Exercises in binder design: a minibinder against a putative ubiquitinyl hydrolase

The target is putative ubiquitinyl hydrolase 1 from Rosoideae incertae sedis, and the sequence shown may be one domain of it. The binder is a minibinder of 84 residues. Structures and verdicts here all come from computation, not from binding experiments, so whether any of these designs really binds is unknown.

Target sequence: MEKKEEDDLVSGTFTWKIKKFSNLNGDEFYSDIFVVGGFKWRVLLYPKGNKGKTFISMYLDVADSSTLPFGWTRYAQFSFTLVNQLDRILSKTEDTEHEFNANECDWGFTKFMPASEIHDLSKGYLVNDTCLVEANVSVRKRVILKS

Starting binder sequence: RRREERLALLRSGDGSDEELRRELEAVADEFLAEHPSIDDLHEGMNRARRLARRLGFSRKAASLFAAIVKERFRAREAARERAQ

This is the structural model for those sequences.
């Protein structure tokens, strides 16, 4: 029997519709949990920036990290797109990859977009005070090998 | 050429651990020198991982590269915090 070792990535998408964006009155906000490859994820948003920067920050979070067994790891490639609702070609996309683990259970972009740019209504990222974030996640699913 | 030999090694991952580390440390030093203004760990690591992918590093070399670059950016961050 031929042994098969693959870097299988299972992909999924999630759209976060963030209503009443101007009324976000905290430092950090989580999306609903979504599932890709059988794993629970969520998006973490800092609309005022992490660490006092003037940028929007966004991260992918392993939503159930506190319940995972000691020594867990999870490799994923992912992107966030902040949708330009007036002209999709002007949407901003950043992509990366990360080996998630207990010490780094979220990863992403500290300087995703200047906060002034999202709040400029002429730029097209806010429509009816609503922001759209699309997440694309491709996670490595372990292959059980029987020989 | 040395550059071609380095990339072939890092793409194959067939060298000794010491040889891979030596070459990856050199690449990391060049990378940080090309990005003196990056002071954020996430930005630095995201760019480093993209570089490793673009250059075709083996999984072993890419993982080791990421670890080395992380150490370098943490040291840069700590040095800037002391200067404040």
């Amino acid at each position: 029997m031929e042994k098969k070792e693959e870097d299988d990535l299972v992909s999924g998408t999630f759209t976060w519709k963030i209503k009443k964006f101007s009324n976000l009155n905290g430092d950090e906000f989580y999306s609903d949990i979504f599932v890709v490859g059988g794993f629970k994820w969520r998006v973490l948003l800092y609309p005022k920036g992490n660490k006092g920067k003037t940028f929007i920050s966004m991260y992918l979070d392993v939503a159930d990290s506190s319940t995972l067994p000691f020594g867990w790891t999870r490799y994923a490639q992912f992107s966030f797109t902040l949708v330009n609702q007036l002209d999709r070609i002007l949407s901003k996309t950043e992509d990366t990859e990360h080996e998630f683990n207990a010490n780094e259970c979220d990863w992403g972009f500290t300087k995703f977009m200047p906060a002034s740019e999202i709040h400029d209504l002429s730029k097209g990222y806010l429509v009816n005070d609503t922001c759209l974030v699309e997440a694309n996640v491709s996670v490595r699913k372990r292959v059980i090998l029987k020989s | 050429r040395r550059r071609e030999e380095r990339l072939a090694l890092l793409r194959s991952g067939d060298g000794s651990d010491e040889e891979l580390r030596r070459e990856l440390e050199a690449v990391a030093d060049e990378f940080l020198a090309e990005h003196p203004s990056i002071d954020d760990l996430h930005e630095g690591m995201n760019r480093a991982r993209r570089l490793a992918r673009r250059l075709g590093f083996s999984r072993k070399a890419a993982s080791l590269f990421a670890a080395i670059v992380k150490e370098r950016f943490r040291a840069r961050e700590a040095a800037r915090e002391r200067a404040q």

In its modelled pose, the starting design lays helices 3 and 4 and the loop before helix 3 against the target. In that loop, the binder's D39 forms a salt bridge with the target's K111, and D40 hydrogen-bonds to T110. On helix 3, H42 and M45 lie against the target's W107, with H42 also touching Y59. N46 bonds to T96, W107 and the backbone of G108, R49 and R50 reach the strand around D95 and E97, and R53 forms salt bridges with both of those acids. On helix 4, R59 pairs with the target's D7 while sitting near the like-charged R140, and K70 and R74 both pair with E104. Each problem below changes the best design so far.

Problem: The mutation is R49L, on helix 3. The binder's R49 hydrogen-bonds to the backbone of the target's E97, lies against that residue and also bonds to H98. If R49L goes into the binder, is the complex with the target more or less stable?

Solution: More stable, by prediction, and this mutant becomes the best design so far. L49 keeps only its contact with E97, and N46 no longer rests on T96. The contacts do not explain the gain; one possibility is that an uncharged side chain costs less to bury than an arginine.

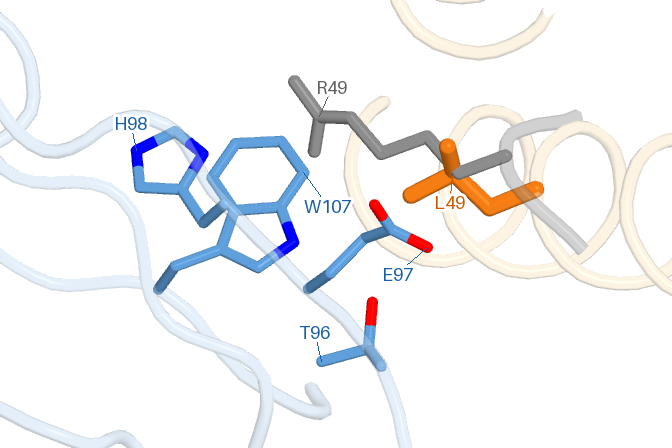
R49L in close-up, with the old side chain gray, the new one orange and the target's T96, E97, H98 and W107 blue. The close-ups each come from a single predicted structure, whose polar contacts are dashed; a bond that most other predictions lack is treated as absent in the text.

Problem: Three mutations arrive together: L49I on helix 3, and R59T and K70S on helix 4. L49 touches the target's E97, R59 lies along R140 despite the like charge, and K70 forms a salt bridge with E104. Say what the trio does to the interaction with the target.

Solution: It loosens the interaction severely, according to the model, and the best design so far stays as it was. The binder no longer has a reliable predicted placement, so there are no new contacts to read. Losing two positive charges beside an acidic surface may contribute, but the trial cannot divide the blame.

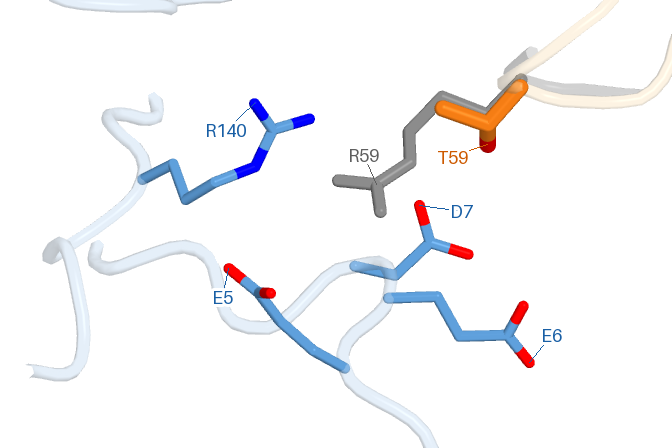
R59T, laid onto the earlier design's pose, near the target's E5, E6, D7 and R140.

Problem: The next mutant carries D40N in the loop, with H42Y and R50D on helix 3. D40 bonds to the target's T110, H42 lies against Y59 and W107, and R50 forms a salt bridge with E94. Does this mutant give the target a stronger partner than the best design so far?

Solution: No, a far weaker one is predicted, and the best design so far is kept. Again the model cannot settle on a pose. R50D puts a negative charge where a positive one faced an acid, so repulsion is a likely factor, though the three mutations are not separated.

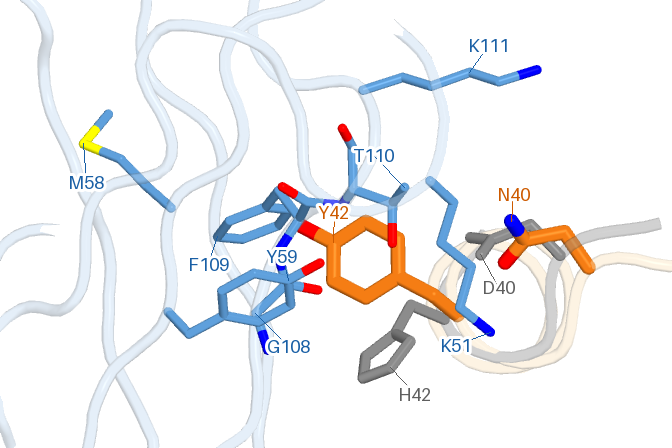
H42Y and D40N, laid onto the earlier design's pose, near the target's K51, M58, Y59, G108, F109, T110 and K111.

Problem: Now R59T is made alone. The binder's R59, on helix 4, lies along the target's R140, a neighbor of like charge. With threonine there instead, is the complex more or less stable?

Solution: Less stable, the prediction says, and the mutant is set aside. T59 makes no lasting contact with the target, and the binder's R53 loses its salt bridge with E97. Threonine is short and uncharged, so it probably cannot replace what a long, positive side chain offers near the target's acidic E5, E6 and D7.

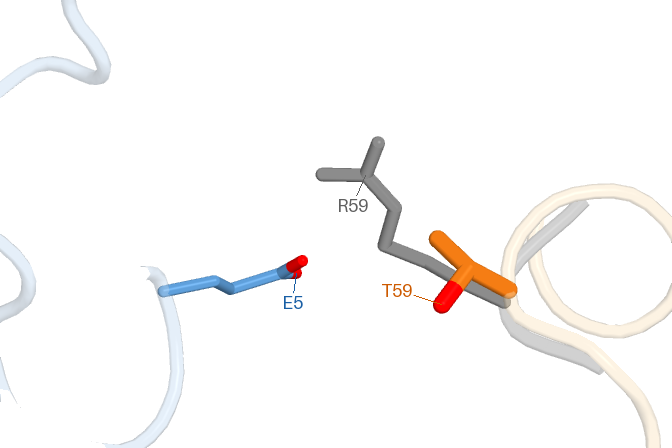
R59T, with the old binder laid onto the new pose, near the target's E5.

Problem: Three mutations come together: G44T on helix 3, and S63R and L64I on helix 4. None of the three old residues makes a lasting contact with the target. Say what the set does to the interaction.

Solution: It tightens the interaction by a large margin, in the model's estimate, and the mutant becomes the best design so far. T44 and I64 still do not touch the target, while R63 comes near the like-charged R140. L49 now also touches T96, and N46 gives up its bond to W107. These contacts do not account for so large a gain, and no single mutation can claim it.

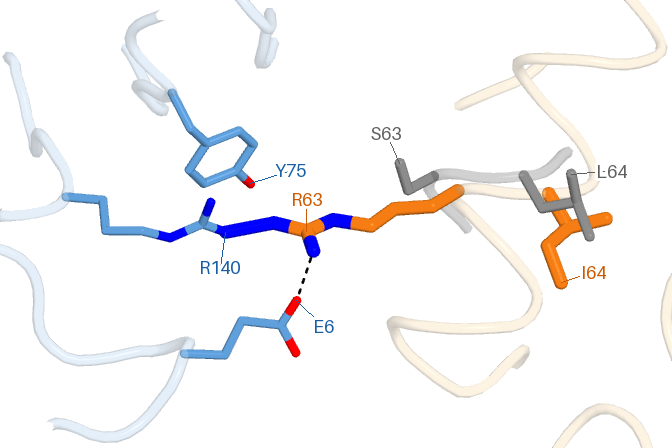
S63R and L64I near the target's E6, Y75 and R140.

Problem: The mutation is D40E, in the loop before helix 3. The binder's D40 forms a salt bridge with the target's K51, and it both bonds to and rests on T110. Is the mutant a stronger partner than the best design so far?

Solution: No, it is predicted to be a weaker one, and the best design so far stands. E40 keeps both contacts with T110 but loses the salt bridge with K51. The charge is the same, so the extra length of glutamate is the likely cause.

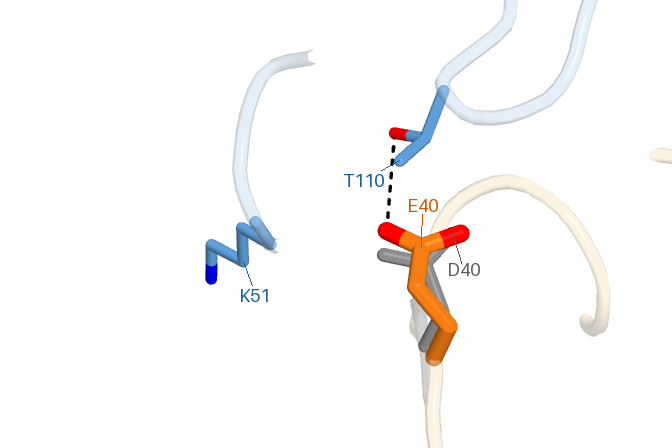
D40E near the target's K51 and T110.

Problem: The mutation is A62R, on helix 4. The small A62 has no lasting contact with the target. Does arginine here make the complex more or less stable?

Solution: Much more stable, as computed, and the mutant becomes the best design so far. R62 hydrogen-bonds to the target's Y75, lies against E97 and forms a salt bridge with it. On helix 3, N46 regains T96 and W107 and R50 pairs with E94, while D40 loses K51 and L49 loses T96. The simplest reading is that a long, positive side chain reaches an acid that alanine could not.

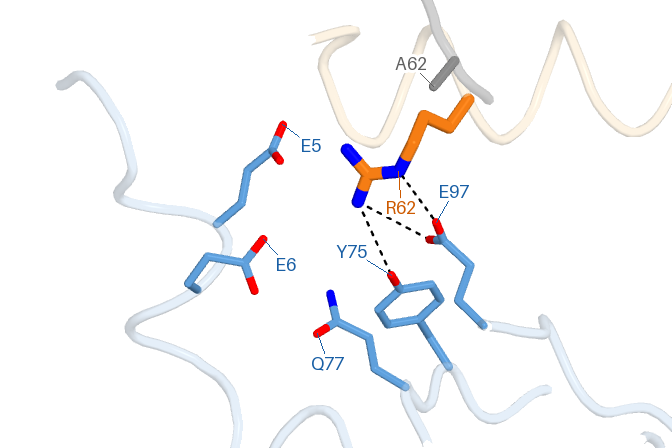
A62R near the target's E5, E6, Y75, Q77 and E97.

Problem: The mutation is R50K, on helix 3. The binder's R50 forms salt bridges with the target's E94 and D95 and bonds to the backbone of D95. Say what lysine does to the interaction.

Solution: Nothing notable; the interaction is expected to hold, and the best design so far is unchanged. K50 only grazes E94, so the contacts alone would suggest a loss. Perhaps keeping a positive charge near these two acids is enough.

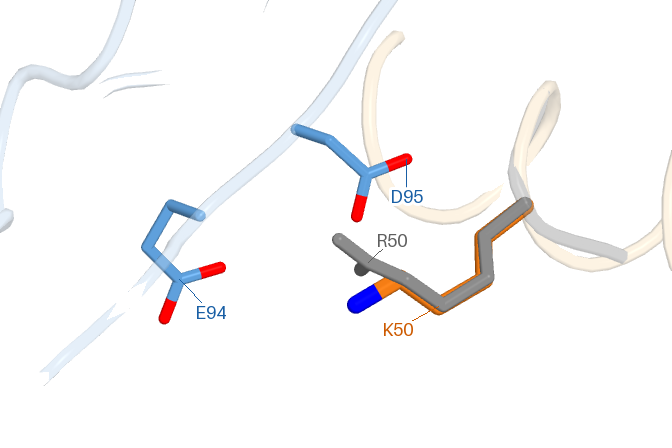
R50K near the target's E94 and D95.

Problem: The mutation is R63W, on helix 4. The binder's R63 sits close to the target's R140, a like charge. Does tryptophan make a stronger partner than the best design so far?

Solution: No, a weaker one is predicted, and R63 stays. W63 finds no lasting contact of its own. Nearby, R59 gains a salt bridge with E99 but loses its bond to the backbone of E5 and its salt bridge with D8. Tryptophan's bulk may be what disturbs R59.

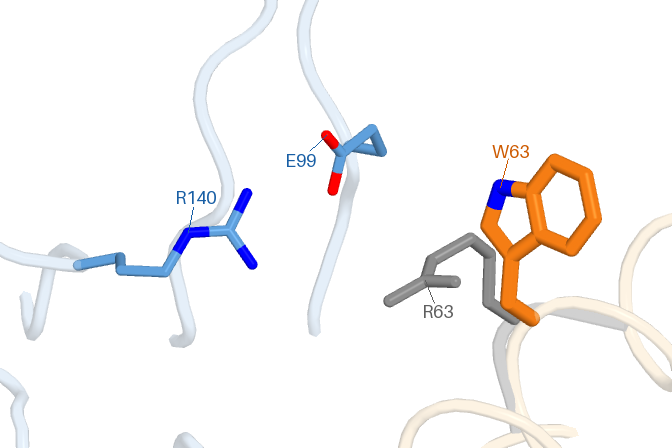
R63W near the target's E99 and R140.

Problem: The mutation is L41W, at the start of helix 3. The binder's L41 lies against the target's W107. With a larger aromatic residue there, is the complex more or less stable?

Solution: Far less stable, by prediction, so the mutant is dropped. W41 still touches W107, but D40 loses its hydrogen bond to T110, and R59 loses both the backbone of E5 and D8. The likely trouble is size: the larger ring may not fit without shifting the binder.

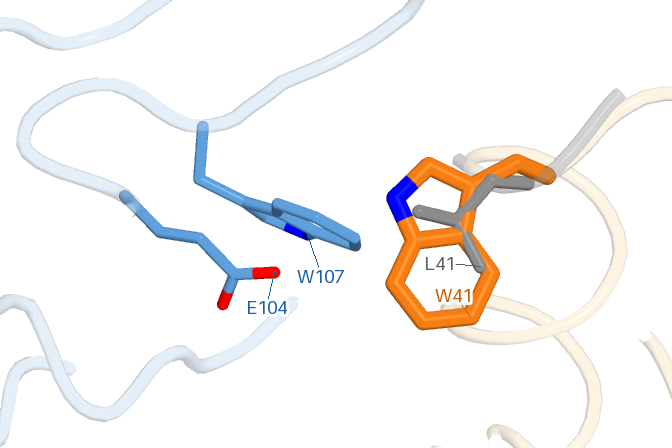
L41W near the target's E104 and W107.

Problem: The mutation is R62E, on helix 4. The binder's R62 bonds to the target's Y75 and forms a salt bridge with E97, which it also lies against. Say what this reversal of charge does to the interaction.

Solution: It loosens it greatly, the model predicts, and the best design so far remains. E62 sits near E97, where two negative charges should repel. N46 loses T96 and W107, and R50 loses D95. New salt bridges from D40 to K51 and from E43 to K111, along with contact between L49 and T96, do not make up for this.

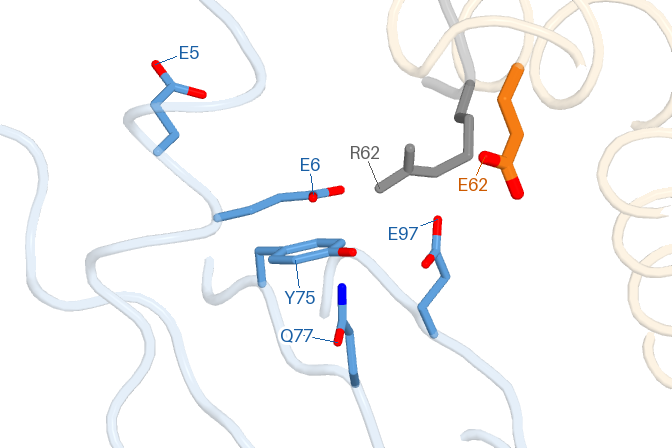
R62E near the target's E5, E6, Y75, Q77 and E97.

Problem: This mutant combines D40S in the loop with E43K and N46S on helix 3. D40 bonds to and rests on the target's T110, and E43 just brushes K111. N46 bonds to T96, W107 and the backbone of G108, and touches F109. Is the result a stronger partner than the best design so far?

Solution: No, a far weaker one is predicted, and nothing is carried forward. The model finds no dependable pose. E43K would put a lysine near the target's K111, so repulsion may play a part, but the three effects cannot be told apart.

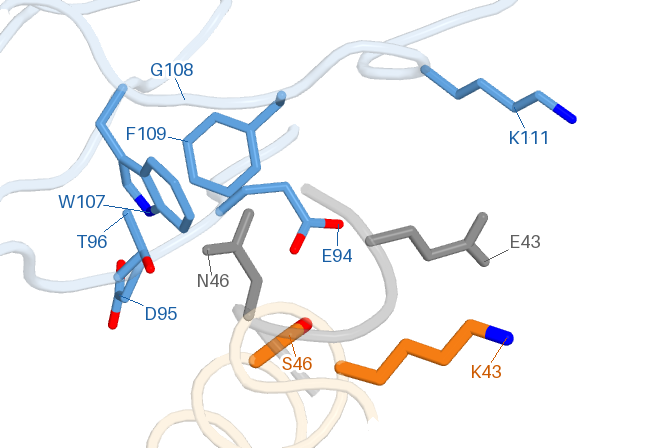
N46S and E43K near the target's E94, D95, T96, W107, G108, F109 and K111.

Problem: The mutation is R62N. The arginine being replaced holds the target's Y75 and E97 from helix 4. With asparagine, which is polar but shorter and uncharged, is the complex more or less stable?

Solution: Far less stable, according to the prediction, and R62 is kept. N62 makes no lasting contact. N46 again loses T96 and W107, and R50 loses D95, although D40 regains K51, L49 touches T96 and R59 rests on D7. Polarity without length and charge seems not to suffice.

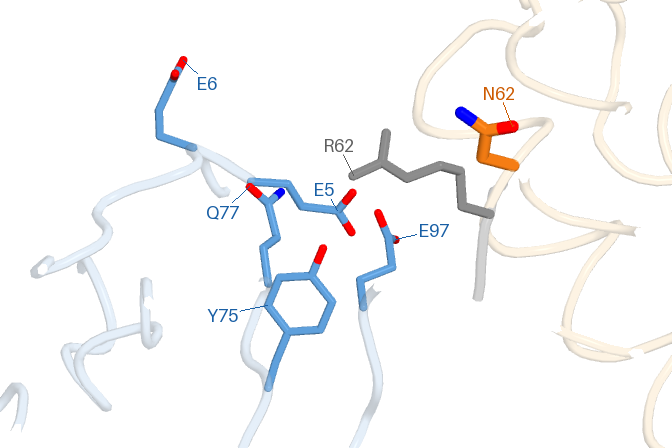
R62N near the target's E5, E6, Y75, Q77 and E97.

Problem: Three mutations come together: H42S on helix 3, and R62A and R74K on helix 4. H42 lies against the target's Y59 and W107, R62 holds Y75 and E97, and R74 forms a salt bridge with E104. Say what they do to the interaction.

Solution: They loosen it, in the model's estimate, and the best design so far stays. S42 keeps W107 and bonds to the backbone of G108, but no longer touches Y59. A62 touches nothing lastingly, while K74 keeps its salt bridge. L49 gains T96, but N46 loses it, and R50 loses E94 and D95. Removing R62's charge is a plausible part of the loss, though the trial does not isolate it.

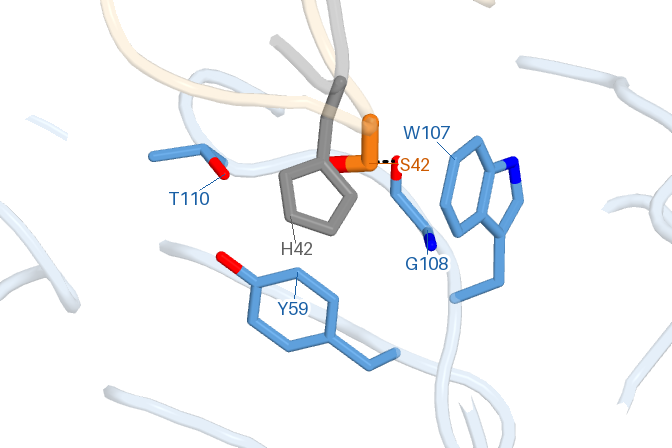
H42S near the target's Y59, W107, G108 and T110.

Problem: The mutation is K60H, on helix 4. The binder's K60 only skims the target's E5. Does histidine make a stronger partner than the best design so far?

Solution: No, an equivalent one is predicted, and the best design so far is unchanged. H60 skims E5 just as lightly. A side chain at the edge of the interface probably has little to gain or lose.

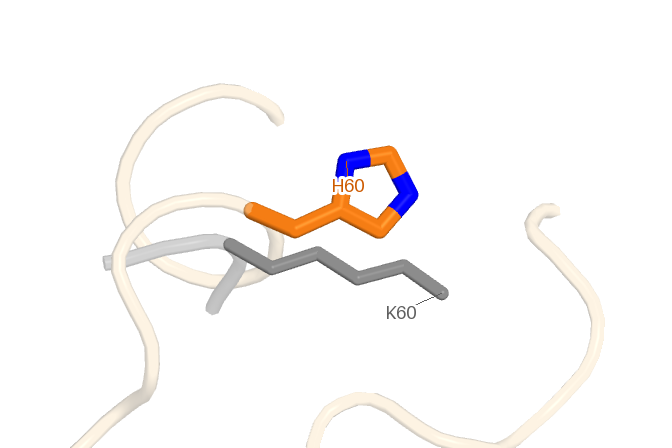
K60H, with no target residue close enough to be drawn.

Problem: The mutation is E43Y, on helix 3. The binder's E43 makes slight contact with the target's K111. With tyrosine there, is the complex more or less stable?

Solution: Less stable, as predicted, and E43 is retained. Y43 has no lasting contact, D40 loses T110 entirely, and R59 loses the backbone of E5. Tyrosine gives up a negative charge near a lysine, which may explain part of the drop.

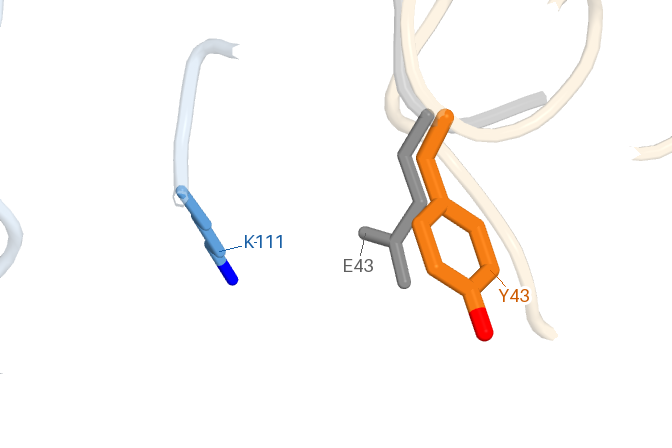
E43Y near the target's K111.

Problem: The mutation is L49P, in the middle of helix 3. The binder's L49 lies against the target's E97. Say what proline does to the interaction.

Solution: It loosens it drastically, by prediction, and the mutant goes no further. No trustworthy pose remains. Proline disrupts helices, so the helix that carries much of the interface is probably disturbed.

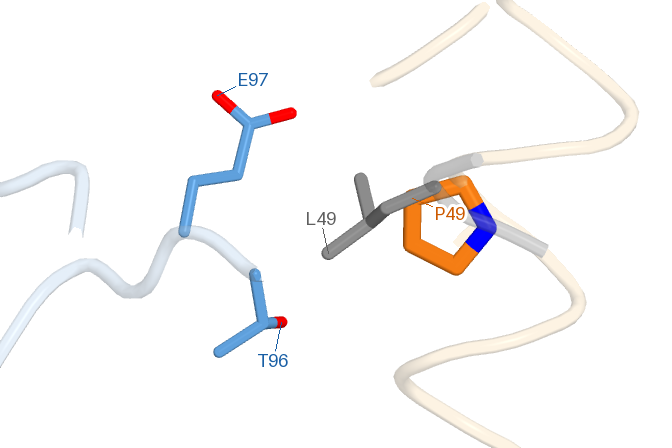
L49P near the target's T96 and E97.

Problem: The mutation is R62S, on helix 4. Once more, the residue replaced is the arginine that holds the target's Y75 and E97. Is serine there a stronger partner than the best design so far?

Solution: No, a far weaker one is predicted, and R62 stays. S62 makes no lasting contact. E43 gains a salt bridge with K111 and L49 gains T96, but N46 loses T96 and W107, and R50 loses D95. Serine is probably too short, and it lacks the charge to pair with E97.

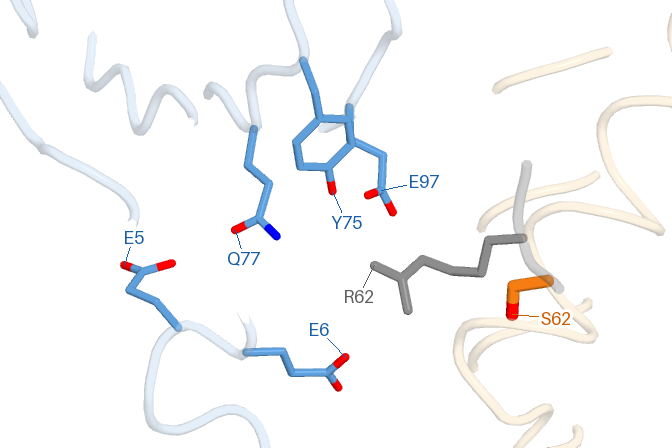
R62S near the target's E5, E6, Y75, Q77 and E97.

The overall best is the mutant made by A62R. It differs from the starting design by G44T, R49L, A62R, S63R and L64I, and it is predicted to be a far stronger partner than that start.

Final binder sequence: RRREERLALLRSGDGSDEELRRELEAVADEFLAEHPSIDDLHETMNRALRLARRLGFSRKARRIFAAIVKERFRAREAARERAQ

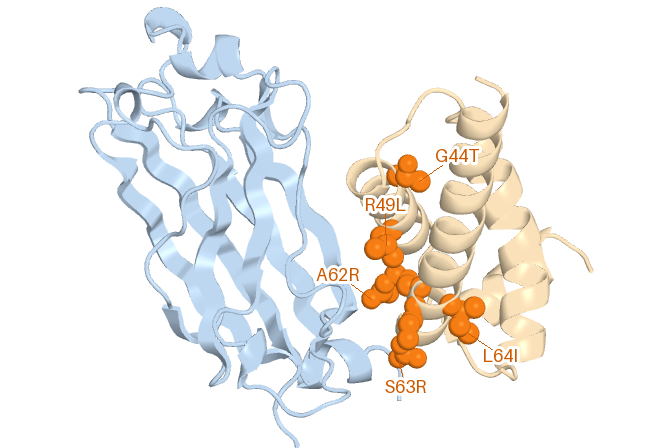
The whole final complex, with the target pale blue, the binder pale orange and the side chains that differ from the start shown as orange spheres.

What does this target want from a binder? The predictions favor positive side chains facing its acidic strand at E94, D95 and E97. Position 62 gives the clearest lesson: arginine is strongly favored, while glutamate, asparagine and serine each fare far worse alone. At position 50, arginine and lysine are equivalent, so charge seems to matter more there than the exact contacts. R53 also pairs with D95 and E97, but it is never tested. Arginine suits position 59, near the target's E5 and D8, better than threonine does. At position 63, arginine is preferred to tryptophan, for reasons the contacts leave open.

Around the target's W107, the model favors a side chain of modest size: L41 serves far better than tryptophan. H42, M45 and N46 also line this region, but H42 and N46 change only in company and M45 never does. Near T110 and K111, aspartate at 40 is preferred to glutamate, and glutamate at 43 to tyrosine. At position 49, leucine is favored over arginine, and proline is to be avoided. K70 and R74 pair with E104, and a positive charge looks suitable there, though neither is tested alone.